# Nanobody mutations against polyketide synthase Pks2

A glutamine on an exposed helix sat at the centre of the modelled binding site on Pks2, a polyketide synthase from Actinomycetes. Charged residues and alanines flanked it, and a neighbouring loop extended the surface. All structures and binding effects here were computed, and experiments would be needed to confirm them.

Target sequence: MFSSSNGSGTSKFRVELNELPRDEWPARLRQLVAEQVSLILRRTVDPDRPLPEYGLDSLGALELRTRIETETGIRLAPKNVSATVRGLADHLYEQLAPDDAPAAALSSQ

Starting nanobody: EVQLVESGGGLVQPGGSLRLSCAASGFTFRRYTMGWFRQAPGQEREFVALISSSTGLTDYSDSARGRFTISRDNAKNTVYLQMNSLKPEDTGVYFCAAGLFFVGRRVEGYDYWGQGTQVTVSS

Co-folded model of the target and the binder:
């Protein structure tokens, strides 16, 4: 699946996300991250296991970061790429949340 | 009033085949990862197979890989498990489960569960 990135802010993912209730965004972001991981590792992963345990090395981590930045328009720090699918998705949610709301506070949906 | 209703279980000889079905209602099926788990007497539920909500990507336990095939029909809100080359070790109650968008192999990721269907593999 190809997605348009960063140039105009019109990625297919961002359009899909905006069509969902806000309380479903955390789960949808987990799906996005897991999909990008599966394209690199060619397997599905558990959202709570560290990606290096599946063999994600530094080159794969760079590729994952690039794919997610392309899909979402959100810059990722290198340290975030080695996390779990859940941790990375939660970080992305924090970047999309309203100004002063922590991502965890929005889970009461 | 979410419902997951499994069917297709039964008694089969070693080497035989069964096809399980799980009819879902009460939620937007296409948005859910569907899974099959099984439980033998005295054991914890164990993961068998899952199929993702959007991509159709599948995952299988080591014991199921190569013998079982999970599939889904979003138009019928139904998930299937084709089980071939059945072994006595496959005996147990098989549960259908649903988790929103992306979930993995762990039972804790699944929000909804069926009542189960018995599969018995015995000569």
């Amino acid at each position: 699946m190809f997605s348009s990135s960063n140039g105009s802010g019109t990625s297919k993912f961002r359009v899909e996300l905006n069509e969902l209730p806000r309380d479903e965004w955390p789960a949808r972001l987990r799906q996005l991250v897991a999909e990008q991981v599966s394209l690199i590792l060619r397997r599905t992963v558990d959202p709570d296991r560290p990606l290096p345990e599946y063999g994600l090395d530094s080159l794969g981590a760079l590729e994952l970061r690039t794919r997610i930045e392309t899909e979402t328009g959100i810059r990722l720090a290198p340290k975030n790429v080695s996390a779990t699918v859940r941790g990375l998705a939660d970080h992305l949610y924090e970047q999309l949340a309203p100004d002063d709301a922590p991502a965890a506070a929005l889970s009461s949906q | 009033e979410v419902q997951l209703v499994e069917s297709g279980g039964g008694l089969v000889q070693p080497g035989g085949s069964l096809r399980l079905s799980c009819a879902a209602s009460g939620f937007t099926f296409r948005r859910y990862t569907m899974g099959w788990f099984r439980q033998a007497p005295g054991q914890e539920r164990e993961f068998v197979a899952l199929i993702s909500s959007s991509t159709g990507l599948t995952d299988y336990s080591d014991s199921a890989r190569g013998r079982f095939t999970i599939s889904r029909d979003n138009a019928k809100n139904t998930v299937y498990l084709q089980m071939n080359s059945l072994k006595p070790e496959d005996t147990g109650v098989y549960f259908c489960a649903a988790g929103l968008f992306f979930v993995g192999r762990r039972v804790e990721g699944y929000d909804y569960w069926g009542q189960g269907t018995q599969v018995t593999v015995s000569s």

Numbering is sequential along each chain and follows no antibody scheme. At the start, the binder's CDR2 and CDR3 met that glutamine, target Gln31, while CDR1 reached target Glu24. Each candidate was made from, and compared with, the parent sequence, meaning the best design up to that point.

## Ser54→Asp + Phe101→Gln

Binder Ser54 had hydrogen-bonded to target Gln31 and Glu35, while Phe101 lay against target Leu20, Ala27, Arg28 and Gln31. The pair was likely a large setback for predicted binding. No reliable pose emerged. Aspartate may have repelled Glu35, or glutamine may have replaced the ring's packing poorly.

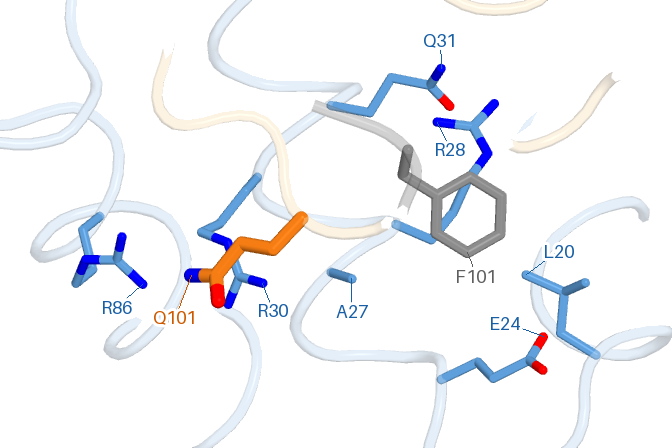
Phe101→Gln laid onto the parent's pose, with the old side chain gray, the new one orange and target residues, including Ala27, Arg28 and Gln31, blue. Only one of the repeated predictions is pictured each time, with dashes for its possible hydrogen bonds; the text counts only contacts that most of the models share.

## Arg31→Tyr + Ser53→Leu

Binder Arg31 had formed a salt bridge with target Glu24, and Ser53 a hydrogen bond with target Gln31. Looking at this pair, the computed binding verdict was strongly unfavorable. The nanobody could not be placed with confidence. Leucine's bulk and lack of a hydroxyl offered one possible explanation.

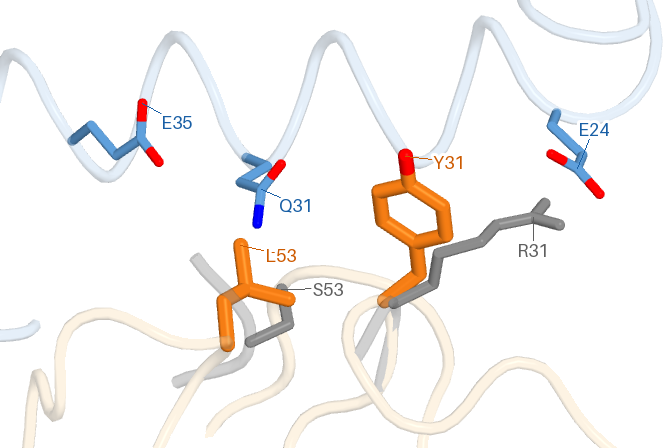
Arg31→Tyr + Ser53→Leu laid onto the parent's pose, beside target Glu24, Gln31 and Glu35.

## Ser53→Met + Ser54→Thr

Both CDR2 serines had hydrogen-bonded to target Gln31, with Ser54 also reaching target Glu35. Predicted binding strength for this candidate seemed far lower than for the parent sequence. Its pose was uncertain. Methionine may have crowded the helix, although threonine's share could not be separated.

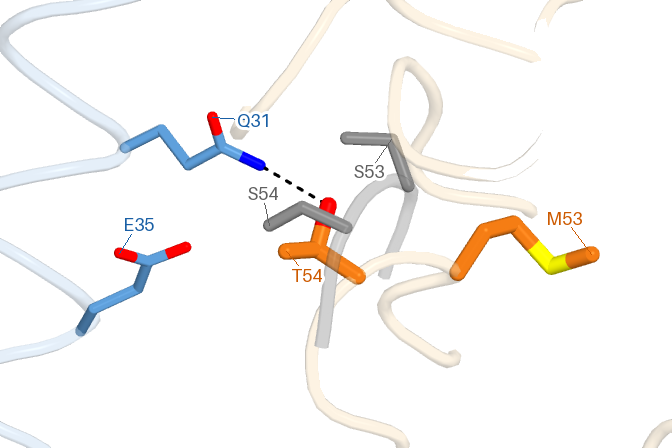
Ser53→Met + Ser54→Thr near target Gln31 and Glu35.

## Asp59→Pro + Phe101→Gly

Binder Asp59 had rested against target Thr44, and Phe101 had covered the patch around target Ala27 and Arg28. As long as both mutations were included, the binder was expected to underperform the parent sequence badly. No dependable complex was obtained. Glycine removed a broad packing surface and proline may have strained the backbone, so either could have been responsible.

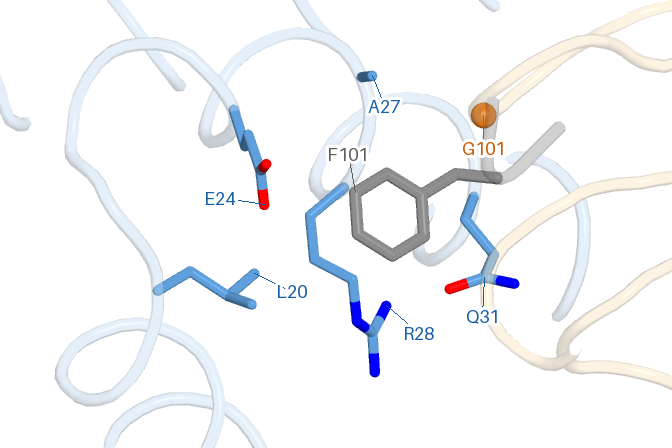
Phe101→Gly laid onto the parent's pose, facing target Leu20, Ala27, Arg28 and Gln31.

## Ser54→Phe

The hydroxyl of binder Ser54 had bonded to target Gln31 and Glu35. With phenylalanine there, the predicted affinity rose, and the mutation was carried forward.

The ring packed against target Arg28 and Gln31, and the pose shifted. Binder Ser52 and Thr55 gained hydrogen bonds to target Glu35, and Leu50 met target Thr44. Binder Leu100 lost its packing against target Ala27, as did Phe102 against target Gln31 and Ala34. A larger nonpolar side chain probably favored a seating in which other CDR2 hydroxyls could satisfy Glu35.

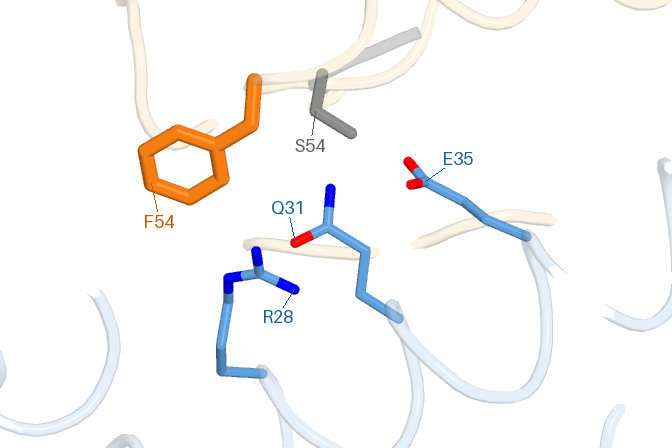
Ser54→Phe beside target Arg28, Gln31 and Glu35.

## Ser53→Tyr

This mutation replaced the binder serine that hydrogen-bonded to target Gln31. Once it was scored, the verdict was a large predicted loss. No credible pose remained. Because the mutation came alone, it suggested that position 53 sat too close to the helix for a ring, even one bearing a hydroxyl.

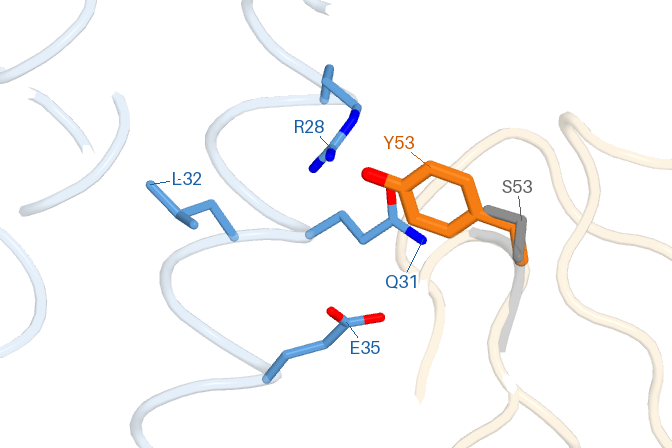
Ser53→Tyr laid onto the parent's pose, near target Arg28, Gln31, Leu32 and Glu35.

## Leu50→Gly + Ser53→Arg

Binder Leu50 had touched target Thr44, while Ser53 bonded to target Gln31. In the computed comparison, the pair was likely a major setback. The binding geometry was unresolved. Arginine fitted the pattern of poorly tolerated bulk at position 53, though removing the leucine side chain could also have loosened CDR2.

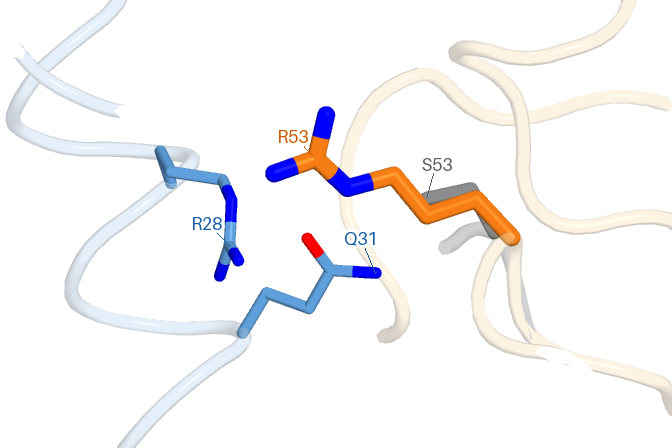
Ser53→Arg laid onto the parent's pose, next to target Arg28 and Gln31.

## Gly104→Ser

Gly104, in the binder's CDR3, had only grazed target Thr44 and Val45. Looking at serine there, the predicted binding verdict was strongly favorable, and this candidate became the parent sequence.

Ser104 hydrogen-bonded to the backbone of target Val45. Binder Arg106 gained packing against target Pro47, while Val103 lost its contact with target Thr44. A small hydroxyl side chain probably suited the loop's exposed backbone, and replacing glycine may also have steadied CDR3.

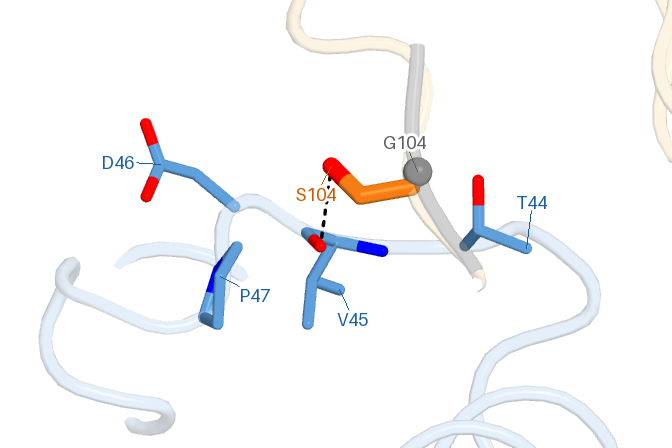
Gly104→Ser alongside target Thr44, Val45, Asp46 and Pro47.

## Leu100→Arg + Val103→Gly

Binder Leu100 had made marginal contact with target Glu24 and Ala27, whereas Val103 nestled against target Gln31, Ala34 and Glu35. With both mutations, the modelled affinity fell sharply. No trustworthy placement was found. Losing valine plausibly left a gap over the helix, but the new arginine could have contributed too.

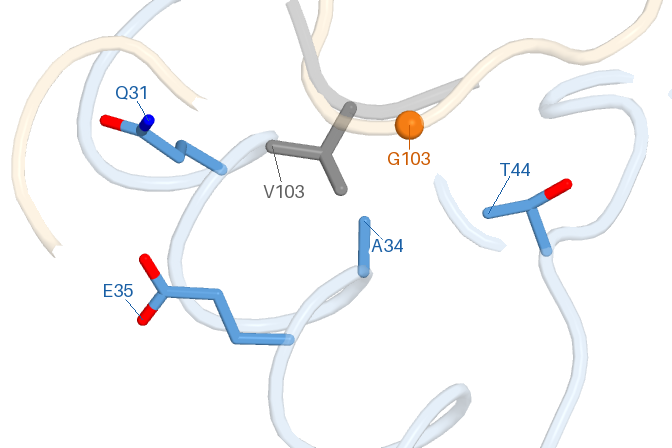
Val103→Gly near target Gln31, Ala34, Glu35 and Thr44.

## Phe101→Tyr + Glu108→Gln

Binder Phe101 had packed against target Leu20, Glu24, Ala27, Arg28 and Gln31, and Glu108 had no consistent partner on the target. The pair was likely an improvement in predicted binding, and both mutations were kept.

Tyr101 retained the helix packing, gave up Leu20 and added a hydrogen bond to Glu24, while Gln108 made no lasting contact. Binder Phe102 gained contact with target Pro47, and Leu50 left target Thr44. The added hydroxyl was a plausible cause, although removing a negative charge at position 108 may also have helped.

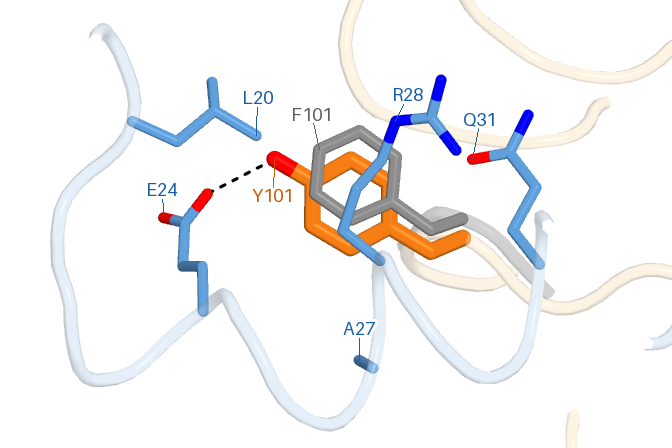
Phe101→Tyr among target Leu20, Glu24, Ala27, Arg28 and Gln31.

## Asp59→Ser + Arg105→Glu

Binder Asp59 had packed against target Arg43 and Thr44, hydrogen-bonding to the latter's side chain and backbone. Binder Arg105 lay against Arg43 despite their like charges. Computed binding strength for this candidate seemed lower than for the parent sequence.

Glu105 formed a salt bridge with Arg43 and binder Leu57 reached target Leu39, but Ser59 scarcely met Thr44. The new charge pair apparently did not make up for the lost hydrogen bonds, though neither mutation was tested alone.

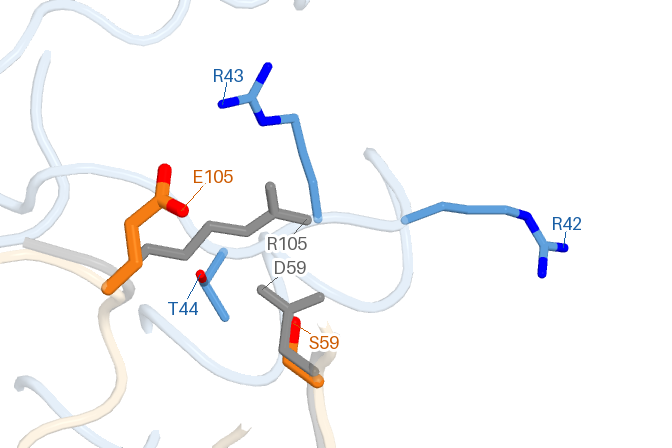
Asp59→Ser + Arg105→Glu beside target Arg42, Arg43 and Thr44.

## Phe54→Met

The ring of binder Phe54 had leaned on target Arg28. As long as methionine took its place, the binder was predicted to track the parent sequence closely, so phenylalanine stayed.

Met54 only brushed Arg28, and binder Phe102 lost contact with target Pro47. The contacts did not explain the tie, which hinted that nonpolar bulk mattered more here than the ring itself.

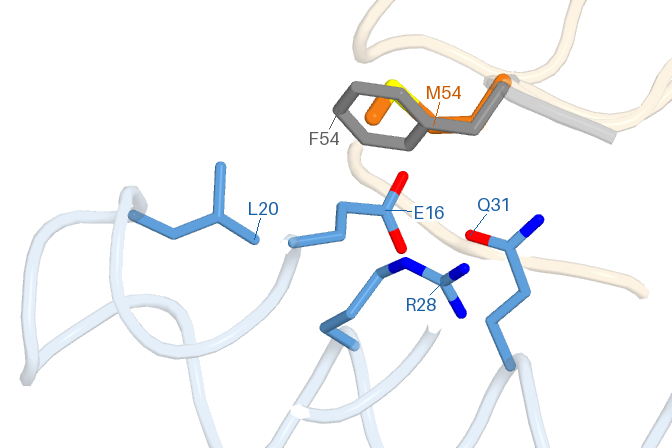
Phe54→Met near target Leu20, Arg28 and Gln31.

## Tyr101→Glu

Binder Tyr101 had hydrogen-bonded to target Glu24 and covered target Ala27, Arg28 and Gln31. With glutamate there, the predicted affinity fell steeply. No convincing complex formed. Glutamate probably sacrificed the aromatic packing while bringing a negative charge close to Glu24.

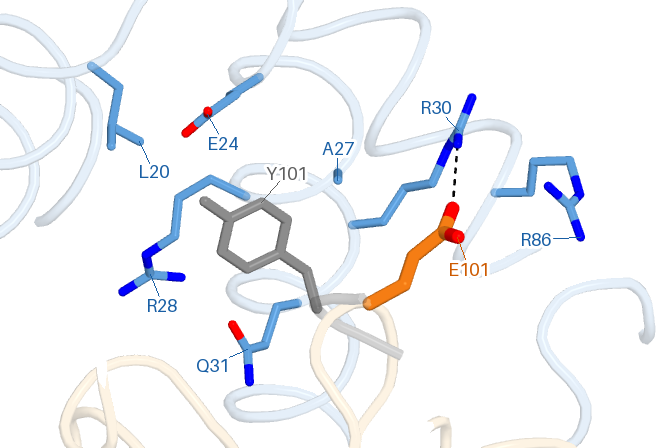
Tyr101→Glu facing target Glu24, Ala27, Arg28 and Gln31.

## Leu57→Ile + Val103→Thr

Binder Leu57 had rested on target Glu35 and Ser38, and Val103 on target Gln31, Ala34 and Glu35. The pair was scored, and the verdict was a predicted loss.

Ile57 contacted target Glu35 and Leu39, while Thr103 hydrogen-bonded to Gln31 and kept Glu35 but left Ala34. Binder Leu50 regained target Thr44, but Ser53 lost its backbone hydrogen bond to target Gln31, and Phe102 its contact with target Pro47. These modest changes in shape and polarity seemingly disturbed a close fit, with each mutation's share unknown.

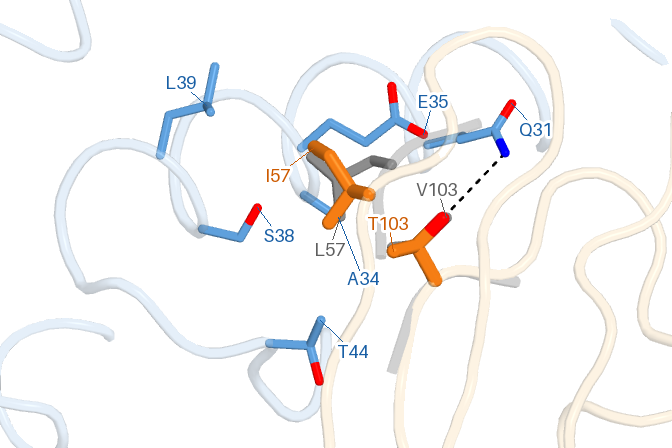
Leu57→Ile + Val103→Thr along target Gln31, Ala34, Glu35, Ser38 and Leu39.

## Ser104→Val

Binder Ser104 had hydrogen-bonded to the backbone of target Val45. Valine was likely a setback for modelled binding.

Val104 packed against target Pro47, and binder Leu50 and Leu57 picked up target Thr44 and Leu39, respectively. However, binder Phe102 came off Pro47, and Val103 came off target Ala34 and Glu35. Together with the glycine comparison, this suggested that the position benefited from a hydroxyl more than from bulk.

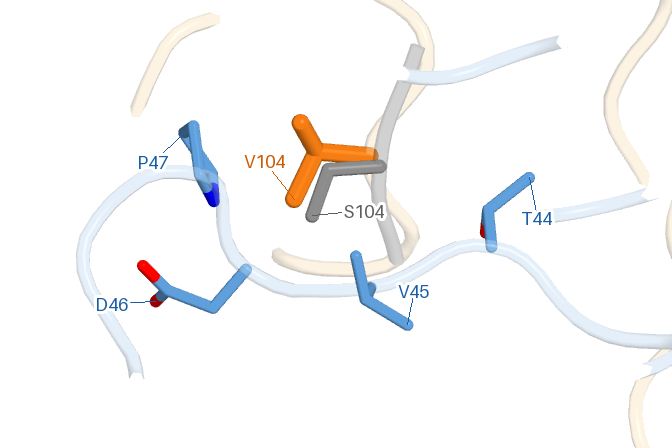
Ser104→Val beside target Thr44, Val45, Asp46 and Pro47.

## Ser52→Tyr

Binder Ser52 had donated a hydrogen bond to target Glu35. Looking at tyrosine there, the computed binding verdict was heavily unfavorable. The nanobody had no well-defined pose. The ring probably carried the hydroxyl too far out to keep that bond and crowded CDR2 against the helix.

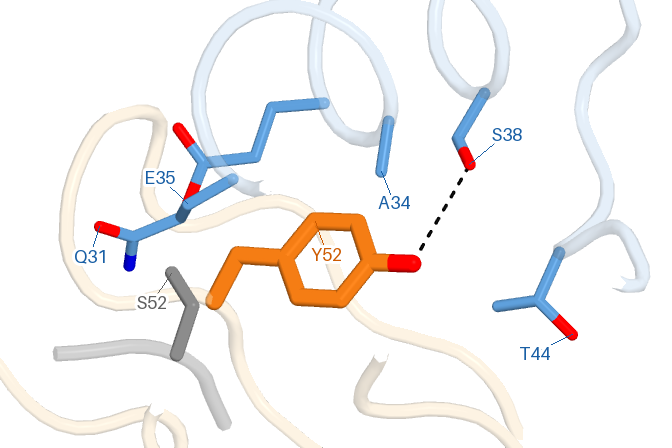
Ser52→Tyr near target Gln31, Ala34, Glu35 and Ser38.

## Arg31→Tyr

Binder Arg31, here mutated alone, had paired with the negative charge of target Glu24. Predicted binding strength for this candidate seemed level with the parent sequence, which was retained.

Binder Tyr31 and Tyr101 both met target Leu20, while Leu50 reached target Thr44 and Leu57 target Leu39. Tyr101 lost its packing against target Gln31, as did binder Phe102 against target Pro47. The added nonpolar contacts may have offset these losses and the missing salt bridge.

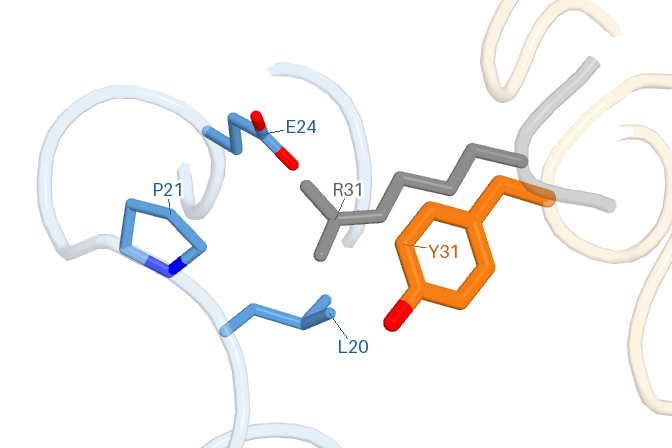
Arg31→Tyr next to target Leu20, Pro21 and Glu24.

## Arg31→Tyr + Leu57→Phe

Binder Arg31 had bridged to target Glu24, while Leu57 lay on target Glu35 and Ser38. As long as both mutations were included, the binder was expected to underperform the parent sequence by a wide margin.

Tyr31 again touched target Leu20, and Phe57 spread across target Ser38, Leu39, Arg42, Arg43 and Thr44. The pose shifted, costing binder Ser53 its backbone bond to target Gln31, Ser104 its bond to target Val45, and Phe102 its contact with target Pro47. Since Arg31→Tyr alone had been neutral, the phenylalanine was the likely cause, perhaps by levering the binder away from those anchors.

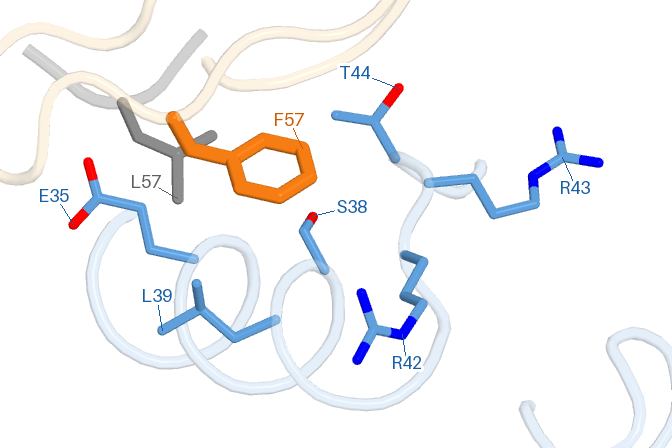
Leu57→Phe among target Glu35, Ser38, Leu39, Arg42, Arg43 and Thr44.

## The resulting design and the site's preferences

The best design carried Ser54→Phe + Phe101→Tyr + Gly104→Ser + Glu108→Gln. It was predicted to bind far better than the starting nanobody, with a confidently modelled interface.

Final sequence: EVQLVESGGGLVQPGGSLRLSCAASGFTFRRYTMGWFRQAPGQEREFVALISSFTGLTDYSDSARGRFTISRDNAKNTVYLQMNSLKPEDTGVYFCAAGLYFVSRRVQGYDYWGQGTQVTVSS

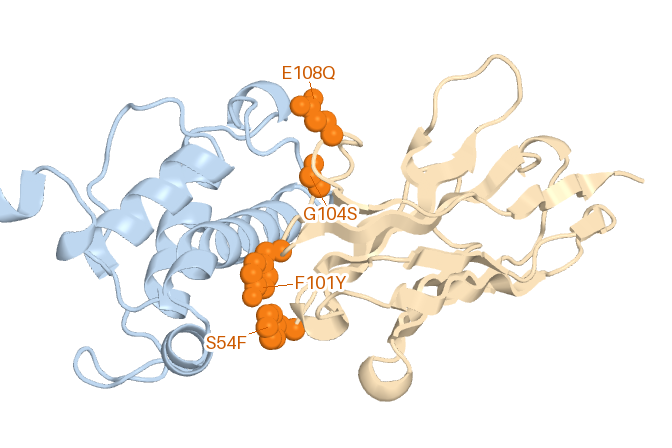
The whole final complex, with the target pale blue, the binder pale orange and the side chains that differ from the start as orange spheres.

Along the target helix, the predictions favored small hydroxyl residues in the binder's CDR2: Ser52 and Thr55 for target Glu35, and Ser53 for target Gln31. Around them, they favored phenylalanine or methionine at binder position 54, leucine at 57, valine at 103 and an aromatic ring at 101, where tyrosine also bonded to target Glu24. Binder position 31 accepted either arginine or tyrosine.

Along the target loop, they favored binder Ser104 for the backbone of target Val45 and Asp59 for target Thr44. Binder Phe102 covered target Pro47 and Arg106 formed salt bridges with target Asp46 and Asp48, though neither was varied.

The predictions argued most directly against bulk at binder positions 52 and 53, a ring at 57, glutamate at 101 and loss of the hydroxyl at 104. Replacing binder Asp59 or Val103 also fared poorly, though these were only changed in pairs. Extra contacts were no guarantee of better predicted binding when they came at the cost of the hydrogen bonds to target Gln31, Thr44 or Val45.